Scientist: The target is Mobile element protein from Marinobacterium.
Target sequence: MQFQINRQLELFRIQEDSHLIYRGDQNVIVLRYLQRRVAARPKQLRNHIRRVYLAIKSRDSEHLTGALIDLILVLHGRGRYLINRMLDQSKPLLQPAHLRLMRQVTDSGNIERLRTLSQGESVLSNGGMPLAVAL
Starting binder sequence: MSLSKLGLTAAEAEKIFEIAGKIAEEYGETFLEAFFNSGDPAAQAAYEKKNKIVNAILEIMDAILEAEDDDDFDDDDD

Folding the sequences together gives this model.
Amino acid sequence: MQFQINRQLELFRIQEDSHLIYRGDQNVIVLRYLQRRVAARPKQLRNHIRRVYLAIKSRDSEHLTGALIDLILVLHGRGRYLINRMLDQSKPLLQPAHLRLMRQVTDSGNIERLRTLSQGESVLSNGGMPLAVAL
Amino acid sequence: MSLSKLGLTAAEAEKIFEIAGKIAEEYGETFLEAFFNSGDPAAQAAYEKKNKIVNAILEIMDAILEAEDDDDFDDDDD
Repeated sequence: MQFQINRQLELFRIQEDSHLIYRGDQNVIVLRYLQRRVAARPKQLRNHIRRVYLAIKSRDSEHLTGALIDLILVLHGRGRYLINRMLDQSKPLLQPAHLRLMRQVTDSGNIERLRTLSQGESVLSNGGMPLAVAL
Repeated sequence: MSLSKLGLTAAEAEKIFEIAGKIAEEYGETFLEAFFNSGDPAAQAAYEKKNKIVNAILEIMDAILEAEDDDDFDDDDD
């Protein structure tokens, strides 16, 4: 089996897939890929949205929390309807305290409490700087 | 500031984010339905149409974010 063919197929499925919904079975690998893409190009909103939906599909509450923090931070308190919709869809997987904080930040536009929140899967929060991928 | 290169004021950019969010609100239920009902052809067909629309909207929002913070945003490297 050609190693380059398999690598090209993997890259094609991940990079060329414009679907906001990931349908494959490699959830963990793709979540880490999207997390790294968000860290590298935070203003590319498609990857934030793909990350949120994949975390919901995977029932990964910790990653979902970090993904929502990063989405709220990149929008800088704007996009209330988009954020509140994502929160509504994430509600069953979020700790009530985190959901309340994210709604308060979204309603007020004051992102300072969220910017300093320590959460290991967030890559844009000052308190969530990834130790394993520092730099 | 950089919004003027797109022909937008700050107020117009905020309205675009609001409209995009309202569209994404409706489409988000379709997306989750497609996740959890993979055997439902109607859910999959609805998802395929709306996925293209939401991607186009997100590209517009990306362009606005880049225009606003192209010179002042420090999260990349300064």

Colleague: Everything here is computed, not measured: models generated the interfaces, and scoring those models gave the predicted binding effects.

Scientist: Suppose someone swapped in E18F + N51H + V54K. Would that be a predicted upgrade for binding?

Colleague: No, a large predicted downgrade, so the starting design stays the best design so far. In it, E18 on the binder's helix 1 lies against the target's Y81. On helix 2, N51 packs against H19 and hydrogen-bonds to the backbone of S18 and L20, while V54 rests on L20. With the replacements, the model can't place these residues reliably, so there are no new contacts to interpret. One plausible contributor is K54, which brings a charge to a spot where valine met a leucine, but the three changes can't be separated.

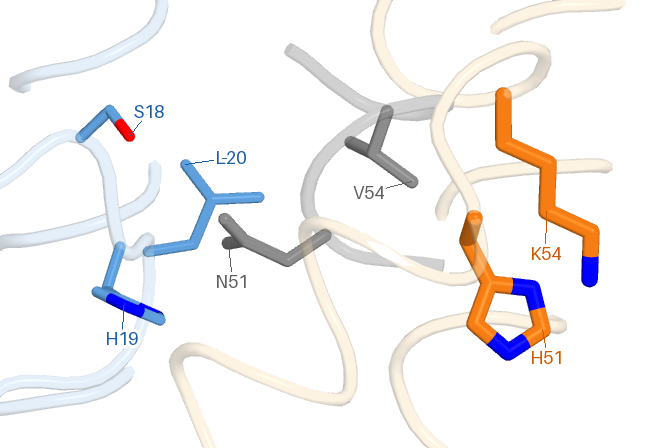
N51H and V54K, laid onto the earlier design's pose near target residues S18, H19 and L20, with old side chains gray, new ones orange and the target blue. These views use one predicted model apiece and draw its polar contacts as dashes; the text goes by what most predictions agree on, which may be fewer bonds.

Scientist: If we introduced N51D alone, should we expect the binder to improve?

Colleague: No, no meaningful change is expected, and N51 stays. D51 still packs on the target's H19 and hydrogen-bonds to the backbone of L20, but it loses the bond to the backbone of S18. Nearby, H19 trades its hydrogen bond with the binder's Y47 for one with E48. My inference is that either polar side chain can serve this loop.

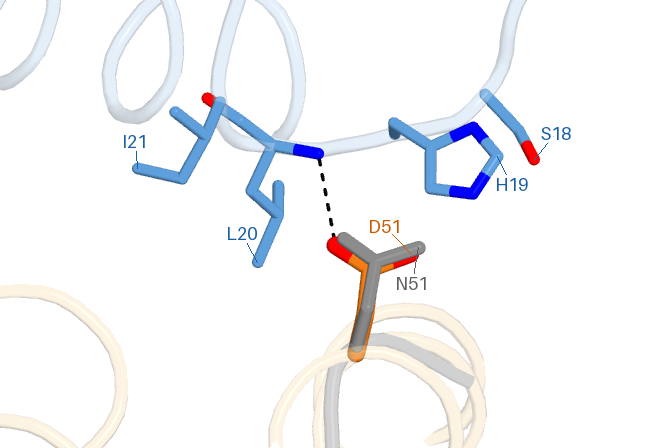
N51D beside target residues S18, H19, L20 and I21.

Scientist: Tell me what D62S, further along helix 2, does to predicted affinity for the target.

Colleague: Raises it, by the prediction, so S62 is carried forward. D62 packs on the target's Q44 and L45 and hydrogen-bonds to the backbone of L45. S62 gives up that packing but hydrogen-bonds to the backbone of both K43 and L45. Probably a small, neutral polar side chain suits this exposed stretch of backbone better than a charged one. The gain comes even though N51 loses its bond to the backbone of S18.

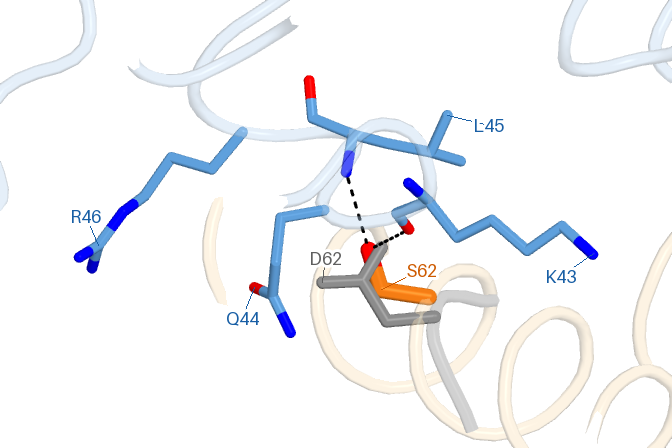
D62S beside target residues K43, Q44, L45 and R46.

Scientist: With S62 in place, suppose someone swapped in E68D, near the end of helix 2. Would that be a predicted upgrade?

Colleague: No, a predicted downgrade, so E68 stays. Both side chains are acidic, and both form a salt bridge with the target's R78. The binder's F17 even picks up packing on G79. The contacts don't explain the drop.

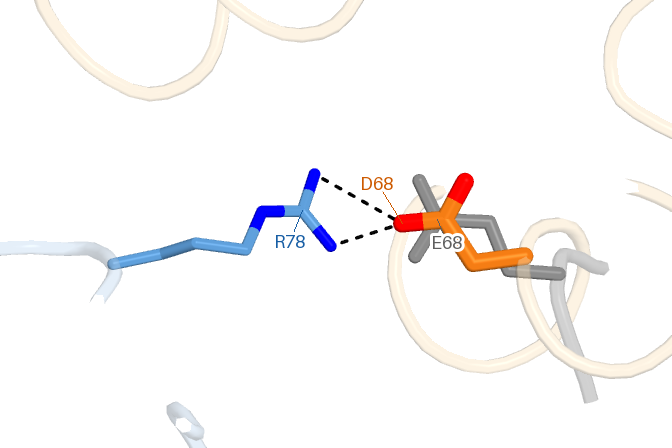
E68D beside target residue R78.

Scientist: If we introduced A24G + L32V + E66R, should we expect the binder to improve?

Colleague: No, expect a decline, and none of the three is kept. On helix 1, A24 only grazes the target's L82, and G24 loses even that. L32 and V32 both pack on Y53 and Q89. On helix 2, E66 has a salt bridge with R41 and packs on K43; R66 has neither, only a hydrogen bond to Q44. Reversing the charge beside basic target residues is a likely cost, though the shared result can't prove it.

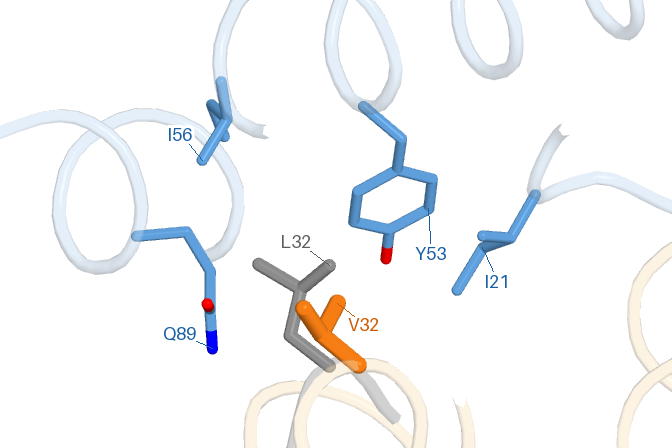
L32V beside target residues I21, Y53, I56 and Q89.

Scientist: Tell me what E29D + N55M + E59R does to predicted affinity.

Colleague: Leaves it about unchanged, so the best design so far stands. On helix 1, E29 sits loosely by the target's R85 and Q89, whereas D29 forms a salt bridge with R85. On helix 2, N55 gives up its hydrogen bond to the backbone of S18, and M55 packs on S18, L20 and R46 instead. E59 has a salt bridge with R46; R59, with the same charge as that arginine, holds no lasting contact. Gains and losses may offset each other here.

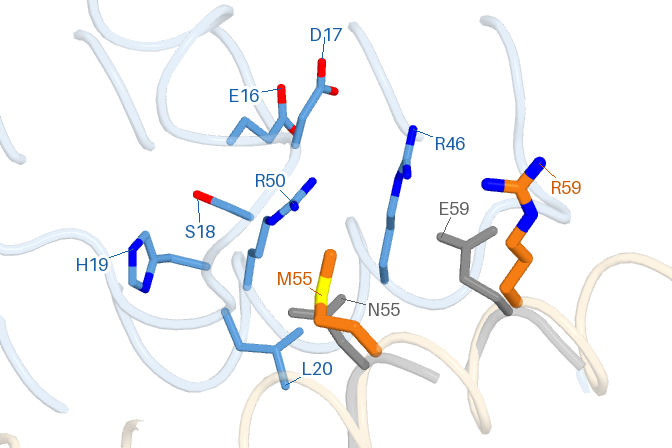
N55M and E59R beside target residues E16, D17, S18, H19, L20, R46 and R50.

Scientist: Suppose someone swapped in K22R + E25F + D69E. Would that be a predicted upgrade?

Colleague: No, more of a wash in the predictions, and the originals stay. R22 packs on the target's Y81 just as K22 does. E25 touches Y81 and R85, while F25 keeps only R85. At the far end of helix 2, E69 preserves D69's packing and salt bridge with K43. Two of the replacements conserve charge, which fits the small overall effect.

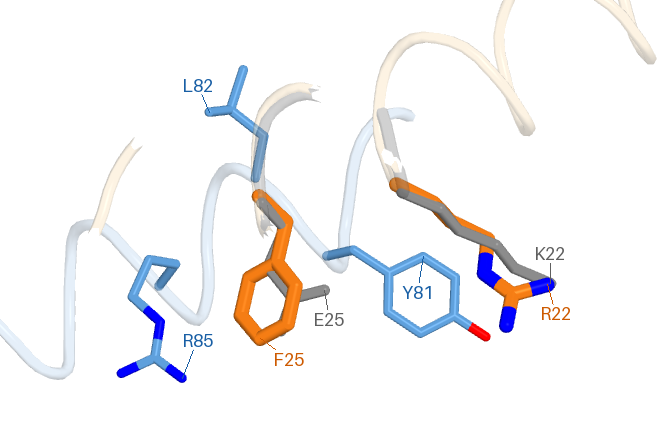
K22R and E25F beside target residues Y81, L82 and R85.

Scientist: If we introduced F31Y on helix 1, should we expect the binder to improve?

Colleague: No, expect a decline, so F31 stays. F31 packs on the target's L20, I21 and Y53, and Y31 keeps only I21. The backbone hydrogen bond from the binder's G28 to Q89 also disappears. This is a single replacement, so the predicted loss belongs to it. The added hydroxyl is probably unwelcome in such a greasy spot.

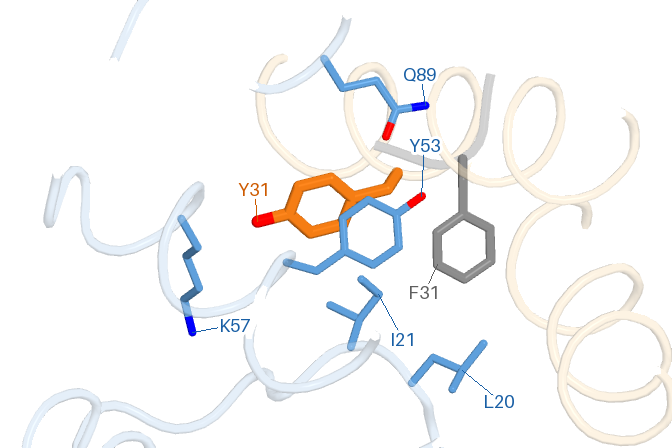
F31Y beside target residues L20, I21, Y53, K57 and Q89.

Scientist: Tell me what F17M + E25L + S62N does to predicted affinity.

Colleague: Lowers it by a wide margin, and nothing is carried forward. F17 packs on the target's L75 and R78, but M17 touches that area only lightly. L25 keeps E25's contacts with Y81 and R85. N62 packs on Q44 and L45 but loses S62's hydrogen bond to the backbone of K43. Weaker packing at 17 may contribute, but the group gives no way to divide the blame.

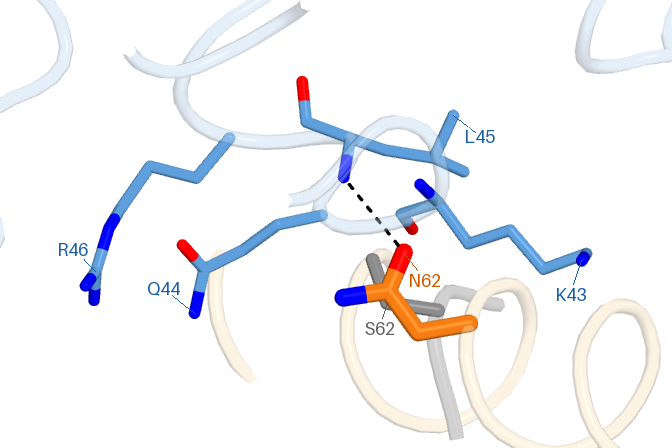
S62N beside target residues K43, Q44, L45 and R46.

Scientist: Suppose someone swapped in E14D + L58I + S62G. Would that be a predicted upgrade?

Colleague: No, a large predicted downgrade, so all three originals remain. D14 keeps the salt bridge with the target's R78 but not E14's packing. I58 actually touches more than L58 does, adding L45 and R46 to L20 and I49. G62 has no side chain to hydrogen-bond with the backbone of K43 and L45, as S62 does. That missing bond is a reasonable suspect, though not an isolated one.

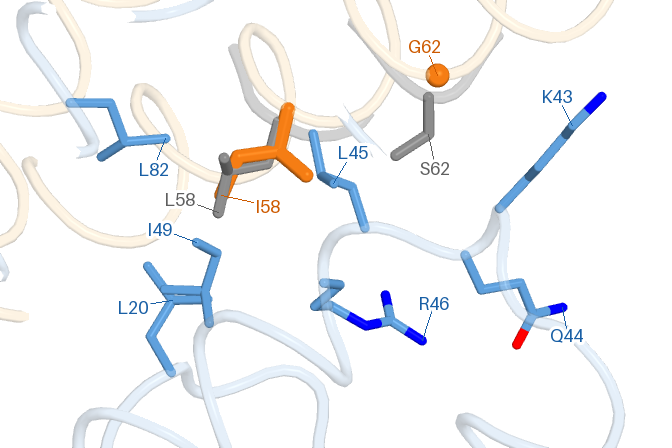
L58I and S62G beside target residues L20, K43, Q44, L45, R46, I49 and L82.

Scientist: If we introduced E14V + A24M + E68A, should we expect the binder to improve?

Colleague: No, expect a decline, and the best design so far is unchanged. E14 and E68 each have a salt bridge with the target's R78. V14 barely reaches that arginine, and A68 doesn't touch the target steadily. M24 does pack on L82, which A24 only brushes. Removing both acidic partners of R78 at once may outweigh that gain.

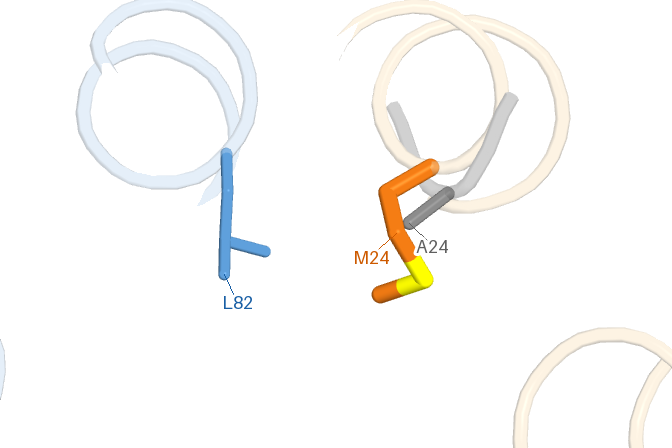
A24M beside target residue L82.

Scientist: Tell me what E25A + N55E + E68L does to predicted affinity.

Colleague: Raises it, by the prediction, and all three are carried forward alongside S62. A25 still packs on the target's Y81 and R85, and its backbone now hydrogen-bonds to R85. E55 swaps N55's bond to the backbone of S18 for a salt bridge with R46, while packing on S18, L20 and R46. L68 loses E68's salt bridge but packs on R78. The opposite charges of E55 and R46 suit each other, yet the gain belongs to the group.

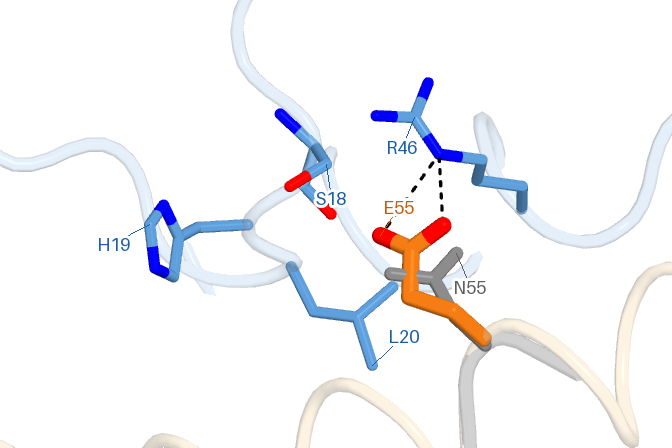
N55E beside target residues S18, H19, L20 and R46.

Scientist: From that new best design, suppose someone swapped in L58E. Would that be a predicted upgrade?

Colleague: No, a large predicted downgrade, so L58 stays. Both L58 and E58 lie against the target's L20 and I49, so the contact pattern at this position looks the same. The likely problem is chemical: a charged side chain is pressed against greasy neighbors. Only one residue changes, so the effect is its own.

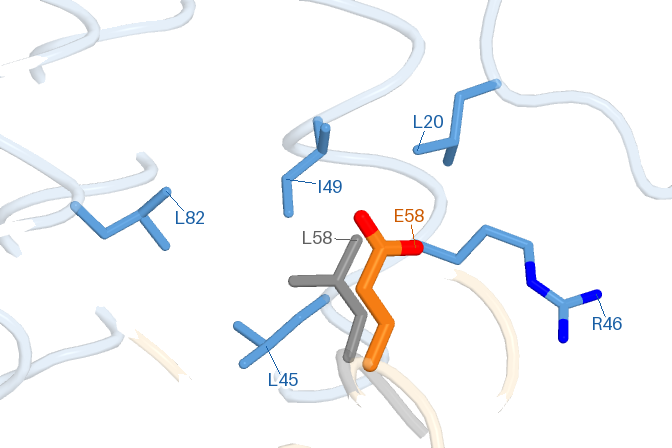
L58E beside target residues L20, L45, R46, I49 and L82.

Scientist: If we introduced A25N + V54I + L68I, should we expect the binder to improve?

Colleague: No, expect a steep decline, and none is kept. N25 packs on the target's Y81 and R85 as A25 does, with a side-chain hydrogen bond to R85 replacing the backbone one. I54 still packs on L20, and I68 on R78. Around them, F17 loses L45, and E18 loses both R78 and its hydrogen bond to the backbone of G79. Those losses go with the decline, but which replacement causes them is unclear.

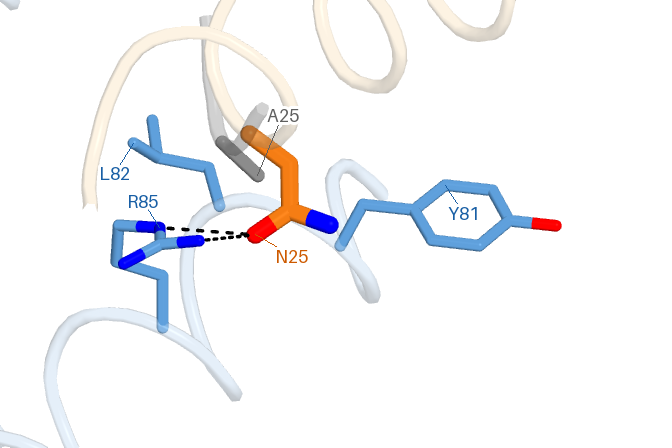
A25N beside target residues Y81, L82 and R85.

Scientist: Tell me what G21S + G28A + V54L does to predicted affinity.

Colleague: Raises it, by the prediction, so all three join the best design so far. G21, on helix 1, hardly meets the target's Y81 and L82. S21 packs on G79 and hydrogen-bonds to the backbone of G79 and L82. A28 keeps G28's backbone hydrogen bond to Q89, and L54 still packs on L20. The new polar contacts from S21 are the clearest local gain, but the credit is shared.

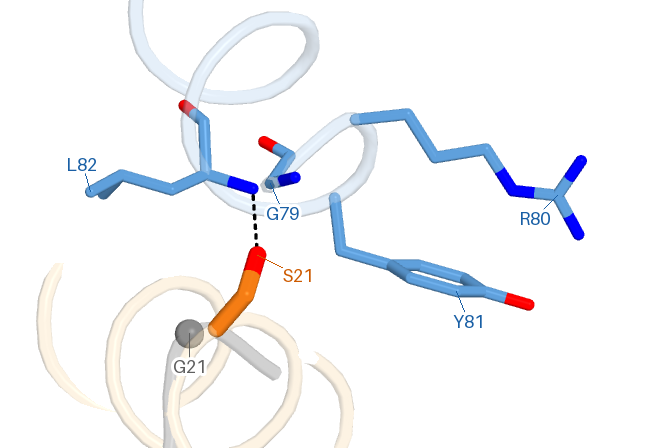
G21S beside target residues G79, R80, Y81 and L82.

Scientist: Suppose someone swapped in E14Y + Q44W + D69W. Would that be a predicted upgrade?

Colleague: No, a predicted downgrade, and the originals stay. Y14 packs on the target's R78 without E14's salt bridge. At the start of helix 2, W44 packs on H19 and R23, replacing Q44's hydrogen bond to R23. W69 loses D69's salt bridge with K43 and lies on H76 and R78. It seems that bulky aromatics don't make up for the lost charge pairs, though the three are not separated.

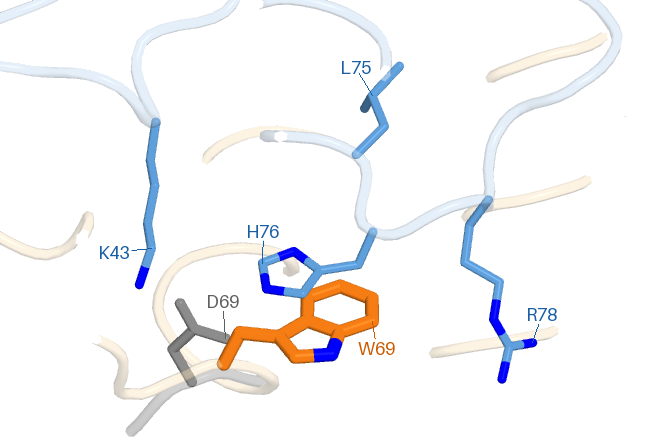
D69W beside target residues K43, L75, H76 and R78.

Scientist: If we introduced E14A + F17I + E66N, should we expect the binder to improve?

Colleague: No, no meaningful change is expected, so nothing is carried forward. A14 loses contact with the target's R78, including the salt bridge. F17 packs on L45, L75 and R78, while I17 keeps only R78. N66 still packs on K43, as E66 does. S21 gains a hydrogen bond to the backbone of Y81, which might offset some of this, but the contacts don't fully explain the even result.

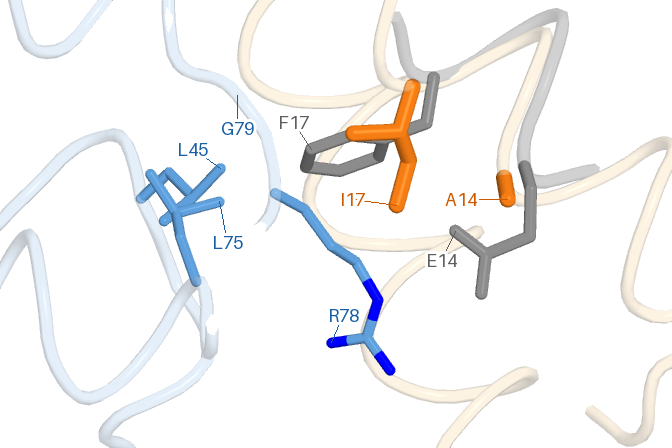
E14A and F17I beside target residues L45, L75, R78 and G79.

Scientist: Tell me what E29K, on helix 1, does to predicted affinity.

Colleague: Leaves it about unchanged, and E29 stays. K29 gives up the salt bridge with the target's R85 but still packs on it, and the backbone hydrogen bond to Q89 remains. That salt bridge apparently contributes little to the prediction.

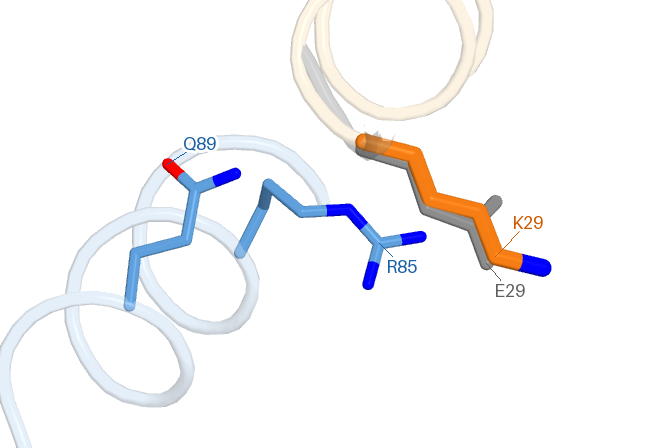
E29K beside target residues R85 and Q89.

Scientist: So which design comes out on top?

Colleague: The one carrying G21S + E25A + G28A + V54L + N55E + D62S + E68L, predicted to be far better than the start.
Final binder sequence: MSLSKLGLTAAEAEKIFEIASKIAAEYAETFLEAFFNSGDPAAQAAYEKKNKILEAILEIMSAILEALDDDDFDDDDD

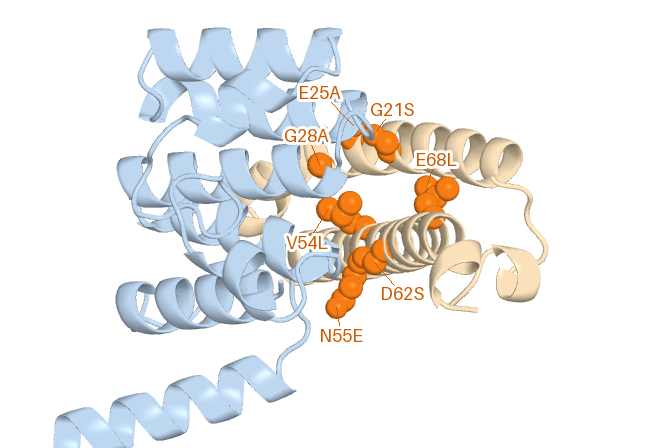
The whole final complex, with the target pale blue, the binder pale orange and the side chains that differ from the start shown as orange spheres.

Scientist: What does this target want from a binder, then?

Colleague: The predictions favor two helices with a greasy core and polar or charged edges. The firmest lessons come from single replacements. Position 31 favors phenylalanine against the target's L20, I21 and Y53, and tyrosine costs binding in the model. Position 58 favors leucine against L20 and I49, and a charge there is to be avoided. Position 62 favors serine over aspartate beside the backbone of K43 and L45; asparagine and glycine appear there only in losing groups.

Scientist: And the positions that changed in company?

Colleague: Those lessons are softer. Glutamate at 55 can pair with R46, leucine at 54 can cover L20, and serine at 21 can reach the backbone of G79 and L82. Alanine at 25 and 28 sits in winning groups too. At 68, leucine arrives with a gain, while aspartate in place of the original glutamate is worse on its own.

Scientist: Where is there freedom?

Colleague: Position 51 accepts asparagine or aspartate, and 29 accepts glutamate or lysine, about equally in the predictions. F17 packs well, yet isoleucine passes in a neutral group while methionine falls in a losing one. Acidic residues at 14, 66 and 69 suit the basic R78 and K43, but not every such contact is essential: the group with A14 and N66 holds level. So the predictions favor protecting the greasy core first, then matching charge and backbone hydrogen bonds around it, and being wary of judging a replacement by its contacts alone.